# Designing an antibody Fv against a bacterial cupin

The target is a bacterial cupin, a member of a family built around a small β-barrel. The site is mostly loops, including two acidic stretches, Asp30–Glu31 and Glu111–Asp112, and a patch around Phe40 and Met48.

Target sequence: MYLHKEIDSIEAVPQKAGKGVSMKMLLSPDESPNFAMRNFIIEAGGHMPLHTNAIEHEQYVISGRALVQIGDKRVEAKAGDIFLIPSGVAHSYETLGDESYSFLCLVPNCEDCITIIK

Starting Fv: VH: QVQLVQSGAEVRKPGASVTVSCKTSGYTSKFYRIVWVRQAPGQGLEWMGVIIFNAGKTYFAQKFKGRVTLTRDTSTSTVFMELSSLRSDDTAIYYCARESELEGTGNGSRGFDFWGQGTLVTVSS VL: DIVMTQSPLSLPVTPGEAASISCRSSQSLDNFFDYIKLDWYLQKPGQSPQLLIYLVSNRATGVPHRFSGSGSGTEFTLKISRVEAEDVGVYYCMQSLNGRTFGQGTKVEIK

Folding the sequences together gives this model.
Amino acid sequence: MYLHKEIDSIEAVPQKAGKGVSMKMLLSPDESPNFAMRNFIIEAGGHMPLHTNAIEHEQYVISGRALVQIGDKRVEAKAGDIFLIPSGVAHSYETLGDESYSFLCLVPNCEDCITIIK
Amino acid sequence: QVQLVQSGAEVRKPGASVTVSCKTSGYTSKFYRIVWVRQAPGQGLEWMGVIIFNAGKTYFAQKFKGRVTLTRDTSTSTVFMELSSLRSDDTAIYYCARESELEGTGNGSRGFDFWGQGTLVTVSS
Amino acid sequence: DIVMTQSPLSLPVTPGEAASISCRSSQSLDNFFDYIKLDWYLQKPGQSPQLLIYLVSNRATGVPHRFSGSGSGTEFTLKISRVEAEDVGVYYCMQSLNGRTFGQGTKVEIK
Repeated sequence: MYLHKEIDSIEAVPQKAGKGVSMKMLLSPDESPNFAMRNFIIEAGGHMPLHTNAIEHEQYVISGRALVQIGDKRVEAKAGDIFLIPSGVAHSYETLGDESYSFLCLVPNCEDCITIIK
Repeated sequence: QVQLVQSGAEVRKPGASVTVSCKTSGYTSKFYRIVWVRQAPGQGLEWMGVIIFNAGKTYFAQKFKGRVTLTRDTSTSTVFMELSSLRSDDTAIYYCARESELEGTGNGSRGFDFWGQGTLVTVSS
Repeated sequence: DIVMTQSPLSLPVTPGEAASISCRSSQSLDNFFDYIKLDWYLQKPGQSPQLLIYLVSNRATGVPHRFSGSGSGTEFTLKISRVEAEDVGVYYCMQSLNGRTFGQGTKVEIK
């Protein structure tokens, strides 16, 4: 069964971590067997603090600019940039300029993975 | 109104297999999960596995990997749980339950909000 | 696996009395961006389990306000502000952060 959605019809949900962070669940684990697709949005003046995840993330920058840390590397990200963040690698985001930083984040679905230290 | 109706009680000998069905009704979405939980006599609840109904993807408790198979028939909204290589300590009531679709949380679950009536499986020599 | 440990395992109460059930996980259930995946279920005598609380503190549909949940990290609590006769049964916490694991159950009964 296929799905077709419009991203503007999906409500962004504020996130507890960081400042000015919200997320749209575009394709959930219940809808897509192998991957979830999410859209994170970090407002101007916002940030997402350094953290790790148990699974890899594939990311595509939709709009805005941010200072992105991946491990010991720092990158000024802009629209059209693509990232692979390996499992367990620390990463953070700080929005640059006066525009929100918006990116797609694809993750594998795994409900029986080993929990990684936060 | 959502309902989960399970197949009737089963008696089996050790080494056999058993299949329990769980039919959902009063539900229009194919985006939900069915979990299986068992309860041995006088014991607590034990999760066995889950099937993502639309995708057919399954996850299992480590204890049951290799012995439990979950399948579904999307046209009848029915899930089937097969437990193989039965032992006497598999005697239990087996429940199916619906795990609510994720909404508004991103990664949250709203718990097991509807439960079947339970199916007694007795394994005796 | 994440082990869930409940205390007490047996809780005799007088009607109108408050009750408190604790649940401890073998590892933190904190999730950086997600809700904490900790639920509570009640199994009344002879019945299927029923959902009481999901995501630590949210009451399921039709659950009376006398039930409340709280906690974070490894420590979680279910409180019943005024126990009624219909609240008798076995209460289970369950984590769903990694797989799903129930606590051993707490039997609440009228004294």

Every structure and binding effect described here is computed, not measured. Binder residues are marked HC (heavy chain) or LC (light chain) and numbered sequentially along each chain. Each variant is built on and compared with the current lead, initially the starting Fv.

## 1. What does LC D30G do?

It gives a predicted loss. LC Asp30, in CDR-L1, has no persistent contact with the target, and the variant cannot be placed reliably, so contacts offer no explanation. Glycine may loosen the loop that presents LC Phe32 and Phe33.

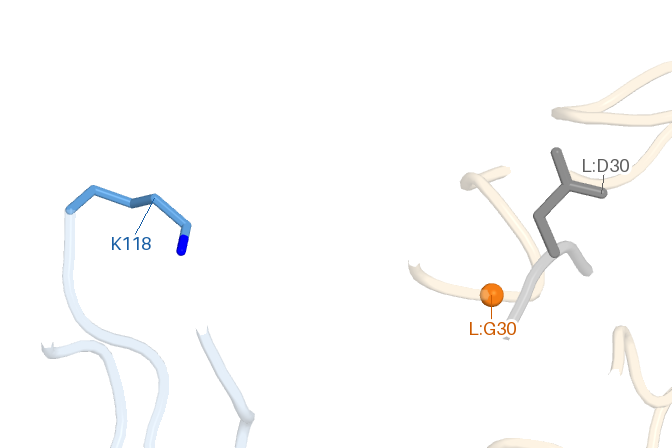
LC D30G near target Lys118, with the old side chain gray, the new one orange and target residues blue. These views use one predicted model apiece and draw its polar contacts as dashes; the text follows the consensus of the predictions, so the two can differ.

## 2. How does HC Y59D fare?

The modelled interface deteriorates. HC Tyr59, in CDR-H2, hydrogen-bonds to the backbone of target Asn109 and rests against Cys110, Glu111 and Asp112. The variant's position is uncertain, but aspartate probably lacks the reach and broad surface to do either job.

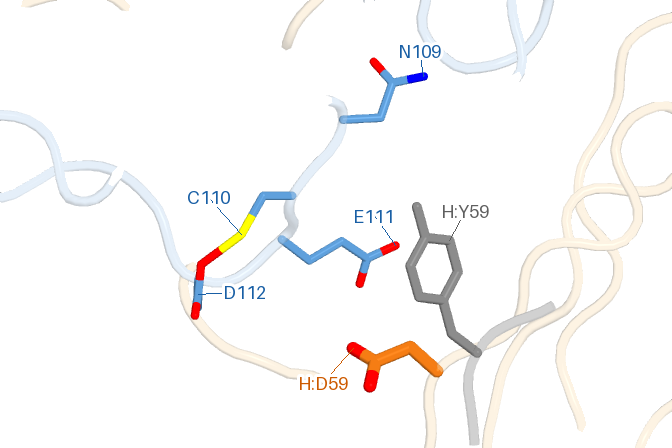
HC Y59D with target Asn109, Cys110, Glu111 and Asp112.

## 3. What happens with HC F31Y, K57S and Y59N plus LC F33L?

The combination is predicted to weaken binding. In the current lead, HC Phe31 lies against target Met1 and Glu31, HC Lys57 and Tyr59 hydrogen-bond to the target backbone, and LC Phe33 meets Gln15, Ala17, Phe40 and Met48. Three of these side chains shrink, plausibly giving up contact, but no dependable complex emerges and no single mutation can be blamed.

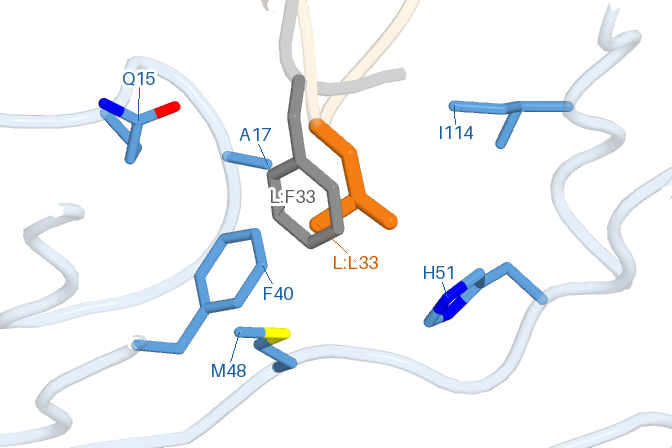
LC F33L with target Gln15, Ala17, Phe40, Met48, His51 and Ile114.

## 4. What comes of HC F31R, R33S and N107D with LC G99L?

The result is a predicted loss, with no clear binding arrangement. Serine cannot form the salt bridges that HC Arg33, in CDR-H1, makes with target Asp30 and Glu111. Leucine might crowd the backbone hydrogen bond between LC Gly99 and target Glu111. HC Phe31 also loses its ring, while HC Asn107 only grazes target Met25 to begin with. These effects cannot be separated.

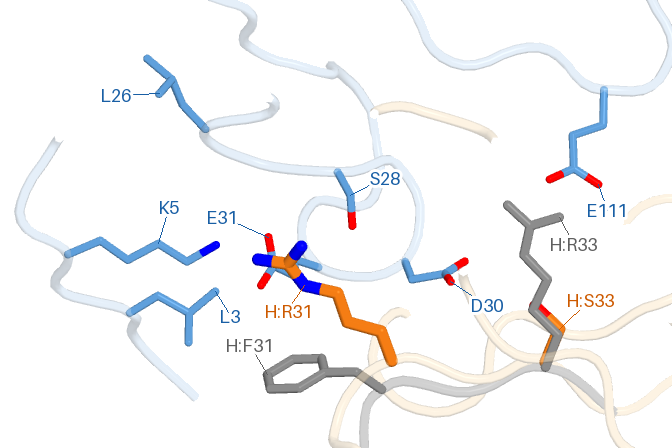
HC F31R and R33S overlaid on the earlier design's pose, with target residues including Asp30, Glu31 and Glu111.

## 5. What is the effect of HC R33E and G106R with LC G99D and R100Q?

Binding is predicted to weaken. HC Arg33 and LC Arg100 both pair with target Glu111 in the current lead. This variant removes both positive charges and adds two carboxylates nearby, so repulsion is plausible, though its placement is unresolved. The part played by HC position 106, which merely brushes target Met25, is unknown.

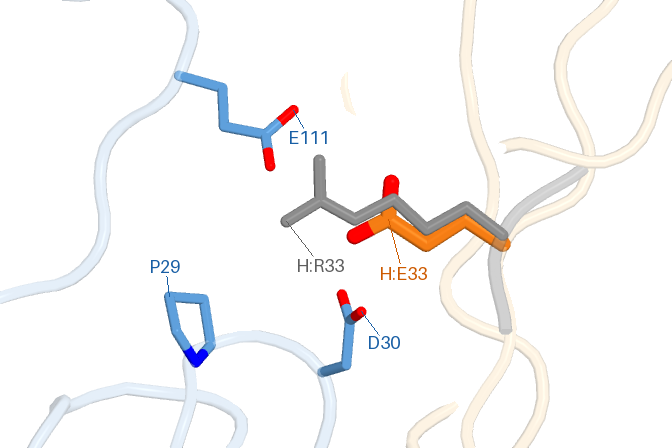
HC R33E overlaid on the earlier design's pose, with target Pro29, Asp30 and Glu111.

## 6. How do HC R33Y, I52Y, Y59L and L102D perform together?

The modelled interface deteriorates, and the Fv finds no convincing position. The set removes the charge of HC Arg33 and the hydroxyl-bearing ring of HC Tyr59. It also enlarges HC Ile52, which touches target Asp30, and replaces HC Leu102, which has no lasting contact. A joint loss does not show that each mutation is harmful.

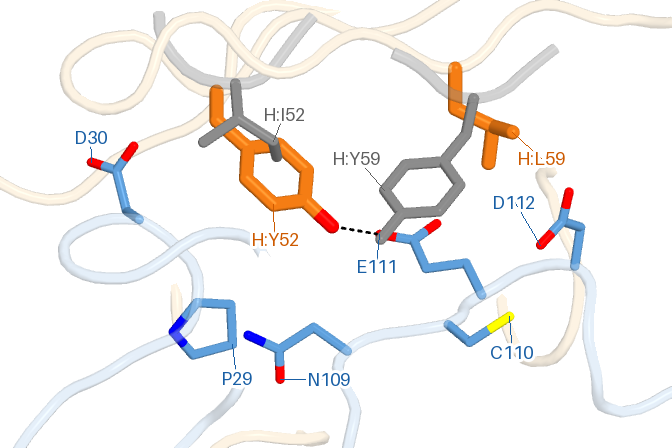
HC Y59L and I52Y with target Pro29, Asp30 and Asn109 through Asp112.

## 7. What follows from HC N54L, Y59F and E101Q plus LC F33T?

A predicted loss follows, without a trustworthy model of the complex. Phenylalanine keeps the ring at HC position 59 but has no hydroxyl to offer target Asn109. Threonine at LC position 33 probably covers less of target Phe40 and Met48. HC Asn54 and Glu101 start with only marginal contacts, and no mutation is isolated.

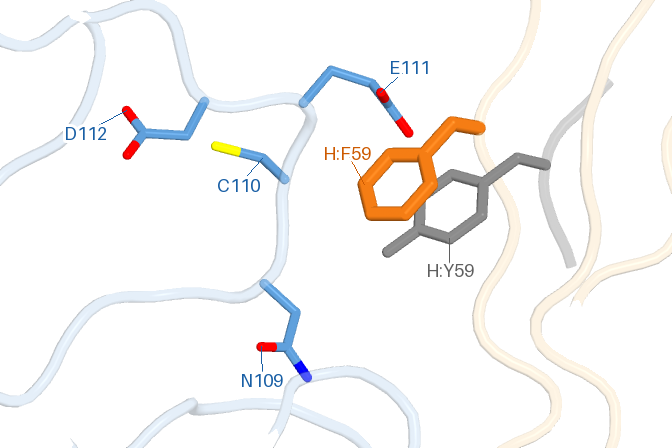
HC Y59F with target Asn109, Cys110, Glu111 and Asp112.

## 8. What about HC Y59K with LC S28G, D30A and L97F?

This set is predicted to weaken binding and leaves the docking uncertain. Lysine might seem suited to target Glu111 and Asp112, but it lacks the flat face of HC Tyr59. None of the three original LC residues contacts the target consistently, though changing LC Asp30 alone already gave a predicted loss, so either chain could be responsible.

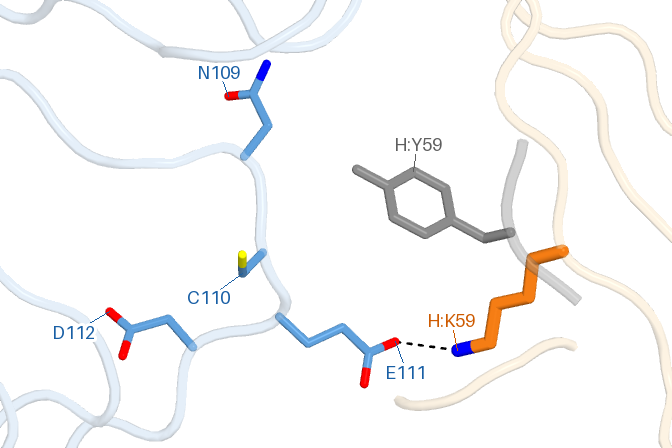
HC Y59K with target Asn109, Cys110, Glu111 and Asp112.

## 9. What does HC N54F do?

It gives a predicted gain and becomes the current lead. HC Asn54, in CDR-H2, only skims target Met1, Asp30 and Glu31, whereas phenylalanine settles against Met1, Leu3 and Glu31. Covering these nonpolar N-terminal side chains appears to outweigh the loss of HC Lys57's hydrogen bonds to the backbone of target Pro33 and Asn109.

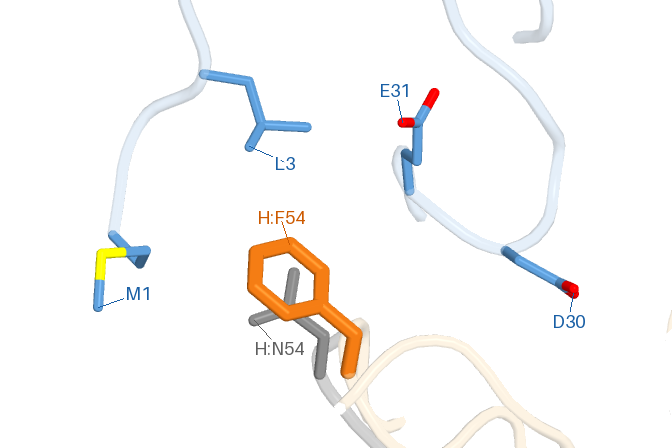
HC N54F with target Met1, Leu3, Asp30 and Glu31.

## 10. How do HC K30V and F54G fare with LC D30W and G99K?

The modelled interface deteriorates, leaving no reliable placement. Glycine at HC position 54 removes the ring just gained against target Met1 and Leu3, a likely contributor. The other positions touch the target only lightly in the current lead: HC Lys30 at Met1, LC Asp30 at Ile116, and LC Gly99 at Glu111 and Asp112. Their shares remain unknown.

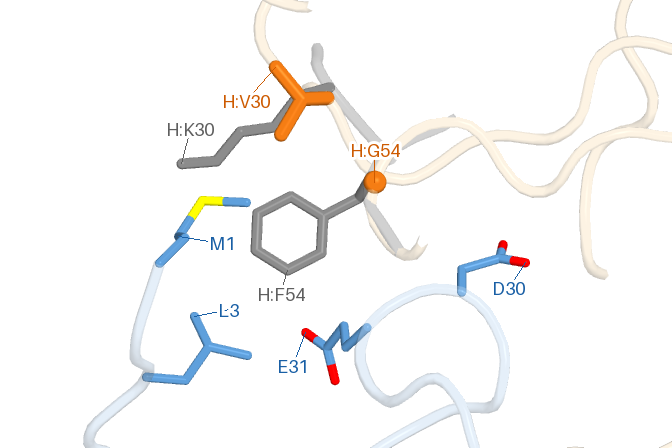
HC F54G and K30V with target Met1, Leu3, Asp30 and Glu31.

## 11. What happens with HC R33Y alone?

The predicted loss is large. HC Arg33 bridges target Asp30 and Glu111, and neutral tyrosine cannot balance either charge. Although the variant's contacts cannot be established, this single mutation suggests that the acidic pair needs a positive partner here, consistent with the earlier variants at this position.

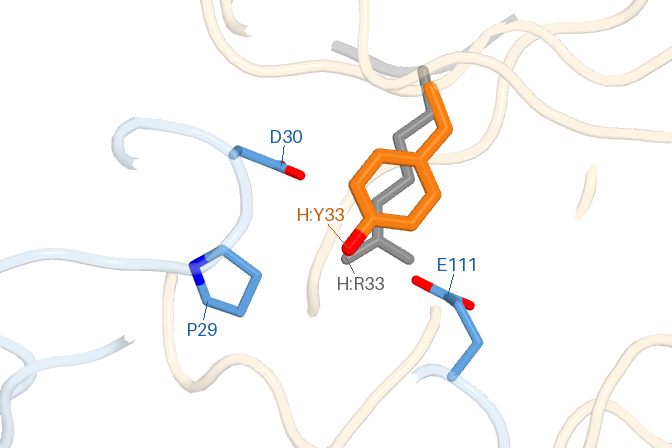
HC R33Y overlaid on the earlier design's pose, with target Pro29, Asp30 and Glu111.

## 12. What happens with HC Y59N alone?

It is predicted to weaken binding, with no well-defined complex. Asparagine can donate hydrogen bonds, but is probably too short to replace HC Tyr59 against target Glu111 and the Asn109 backbone. Because neutral asparagine loses ground as aspartate does, size and shape appear to matter beyond charge.

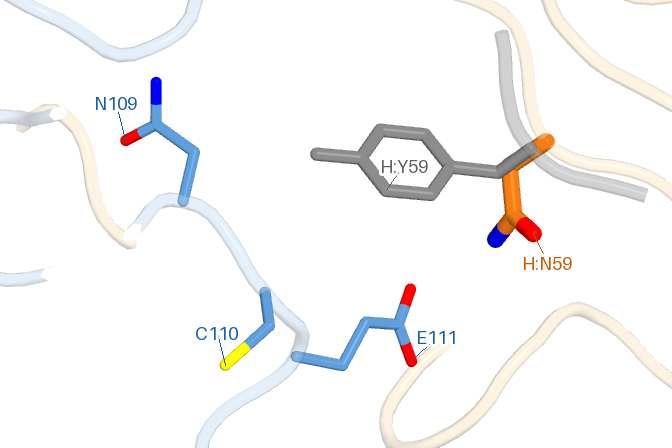
HC Y59N with target Asn109, Cys110 and Glu111.

## 13. What happens with HC I52Y alone?

The modelled interface improves greatly, making this variant the current lead. HC Ile52, in CDR-H2, contacts only target Asp30. Tyrosine spreads across Pro29, Asp30 and Glu111 and hydrogen-bonds to Glu111, apparently more than compensating as HC Arg33 loses its salt bridge to that residue. The same mutation appeared in variant 6, where its companions probably masked any benefit.

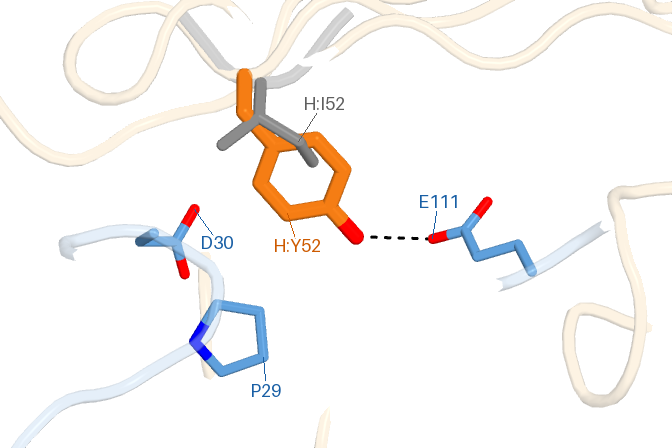
HC I52Y with target Pro29, Asp30 and Glu111.

## 14. What comes of HC A55T, G104R and F112L with LC D34G?

Together they bring a predicted gain, and all four enter the current lead. HC Ala55 touches only target Pro33, while threonine also reaches Glu31 and Ser32. In CDR-H3, HC Gly104 just grazes target Val13, while arginine forms a salt bridge with Glu11. HC position 112 and LC position 34 make no stable contact before or after.

Elsewhere, HC Lys57 gains a hydrogen bond to target Asn34, LC Phe32 picks up Met48, and LC Phe33 exchanges His51 for Gln15. The added contacts plausibly help, but no single mutation can take the credit.

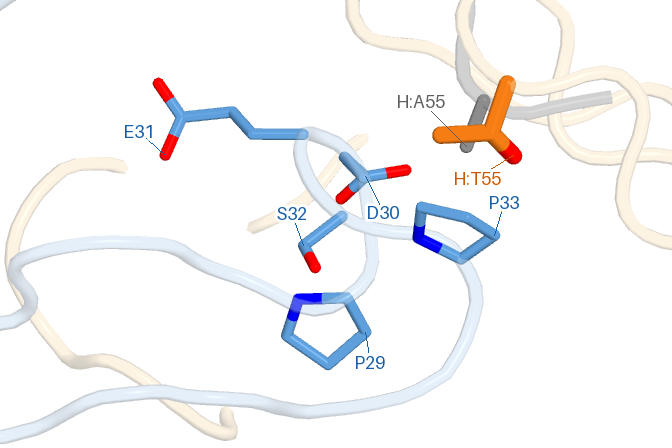
HC A55T with target Pro29, Asp30, Glu31, Ser32 and Pro33.

## The resulting design

Variant 14 is the best overall, carrying HC I52Y, N54F, A55T, G104R and F112L plus LC D34G. Its predicted gain over the starting Fv is large, although confidence in the modelled interface is only moderate.

Final Fv: VH: QVQLVQSGAEVRKPGASVTVSCKTSGYTSKFYRIVWVRQAPGQGLEWMGVIYFFTGKTYFAQKFKGRVTLTRDTSTSTVFMELSSLRSDDTAIYYCARESELERTGNGSRGLDFWGQGTLVTVSS VL: DIVMTQSPLSLPVTPGEAASISCRSSQSLDNFFGYIKLDWYLQKPGQSPQLLIYLVSNRATGVPHRFSGSGSGTEFTLKISRVEAEDVGVYYCMQSLNGRTFGQGTKVEIK

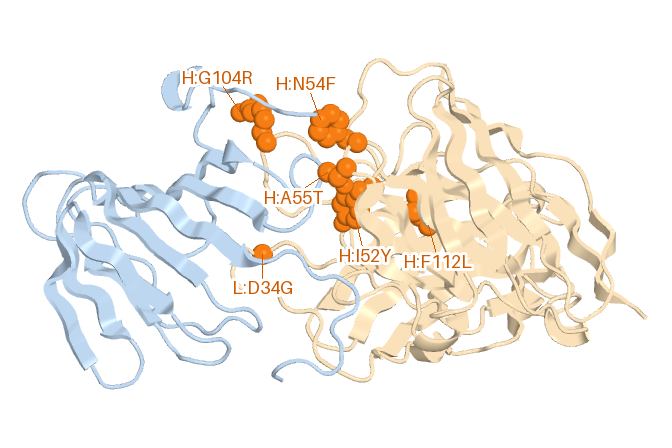
The final complex, with the target pale blue, the binder pale orange and side chains that differ from the start as orange spheres.

## What this target wants from a binder

The predictions favor aromatic side chains in CDR-H2: HC Tyr52 across target Pro29, Asp30 and Glu111, HC Phe54 against Met1 and Leu3, and HC Tyr59 reaching the Asn109 backbone. They also favor a positive charge at HC Arg33, facing target Asp30. Single mutations support all four choices.

Other features rest on modelled contacts and grouped mutations. LC Arg100, HC Lys65 and HC Arg104 pair with target Glu111, Asp112 and Glu11, respectively. HC Phe31, Thr55 and Lys57 line the target loop from Asp30 to Asn34. LC Phe32 and Phe33 cover the patch around target Phe40 and Met48, and LC Gly99 makes a backbone hydrogen bond with Glu111.

The predictions argue against removing the charge at HC position 33, shortening HC Tyr59, or putting glycine at LC position 30. Extra negative charge near the target's acidic loops also looks risky, although the final design retains HC Glu101 close to target Asp30.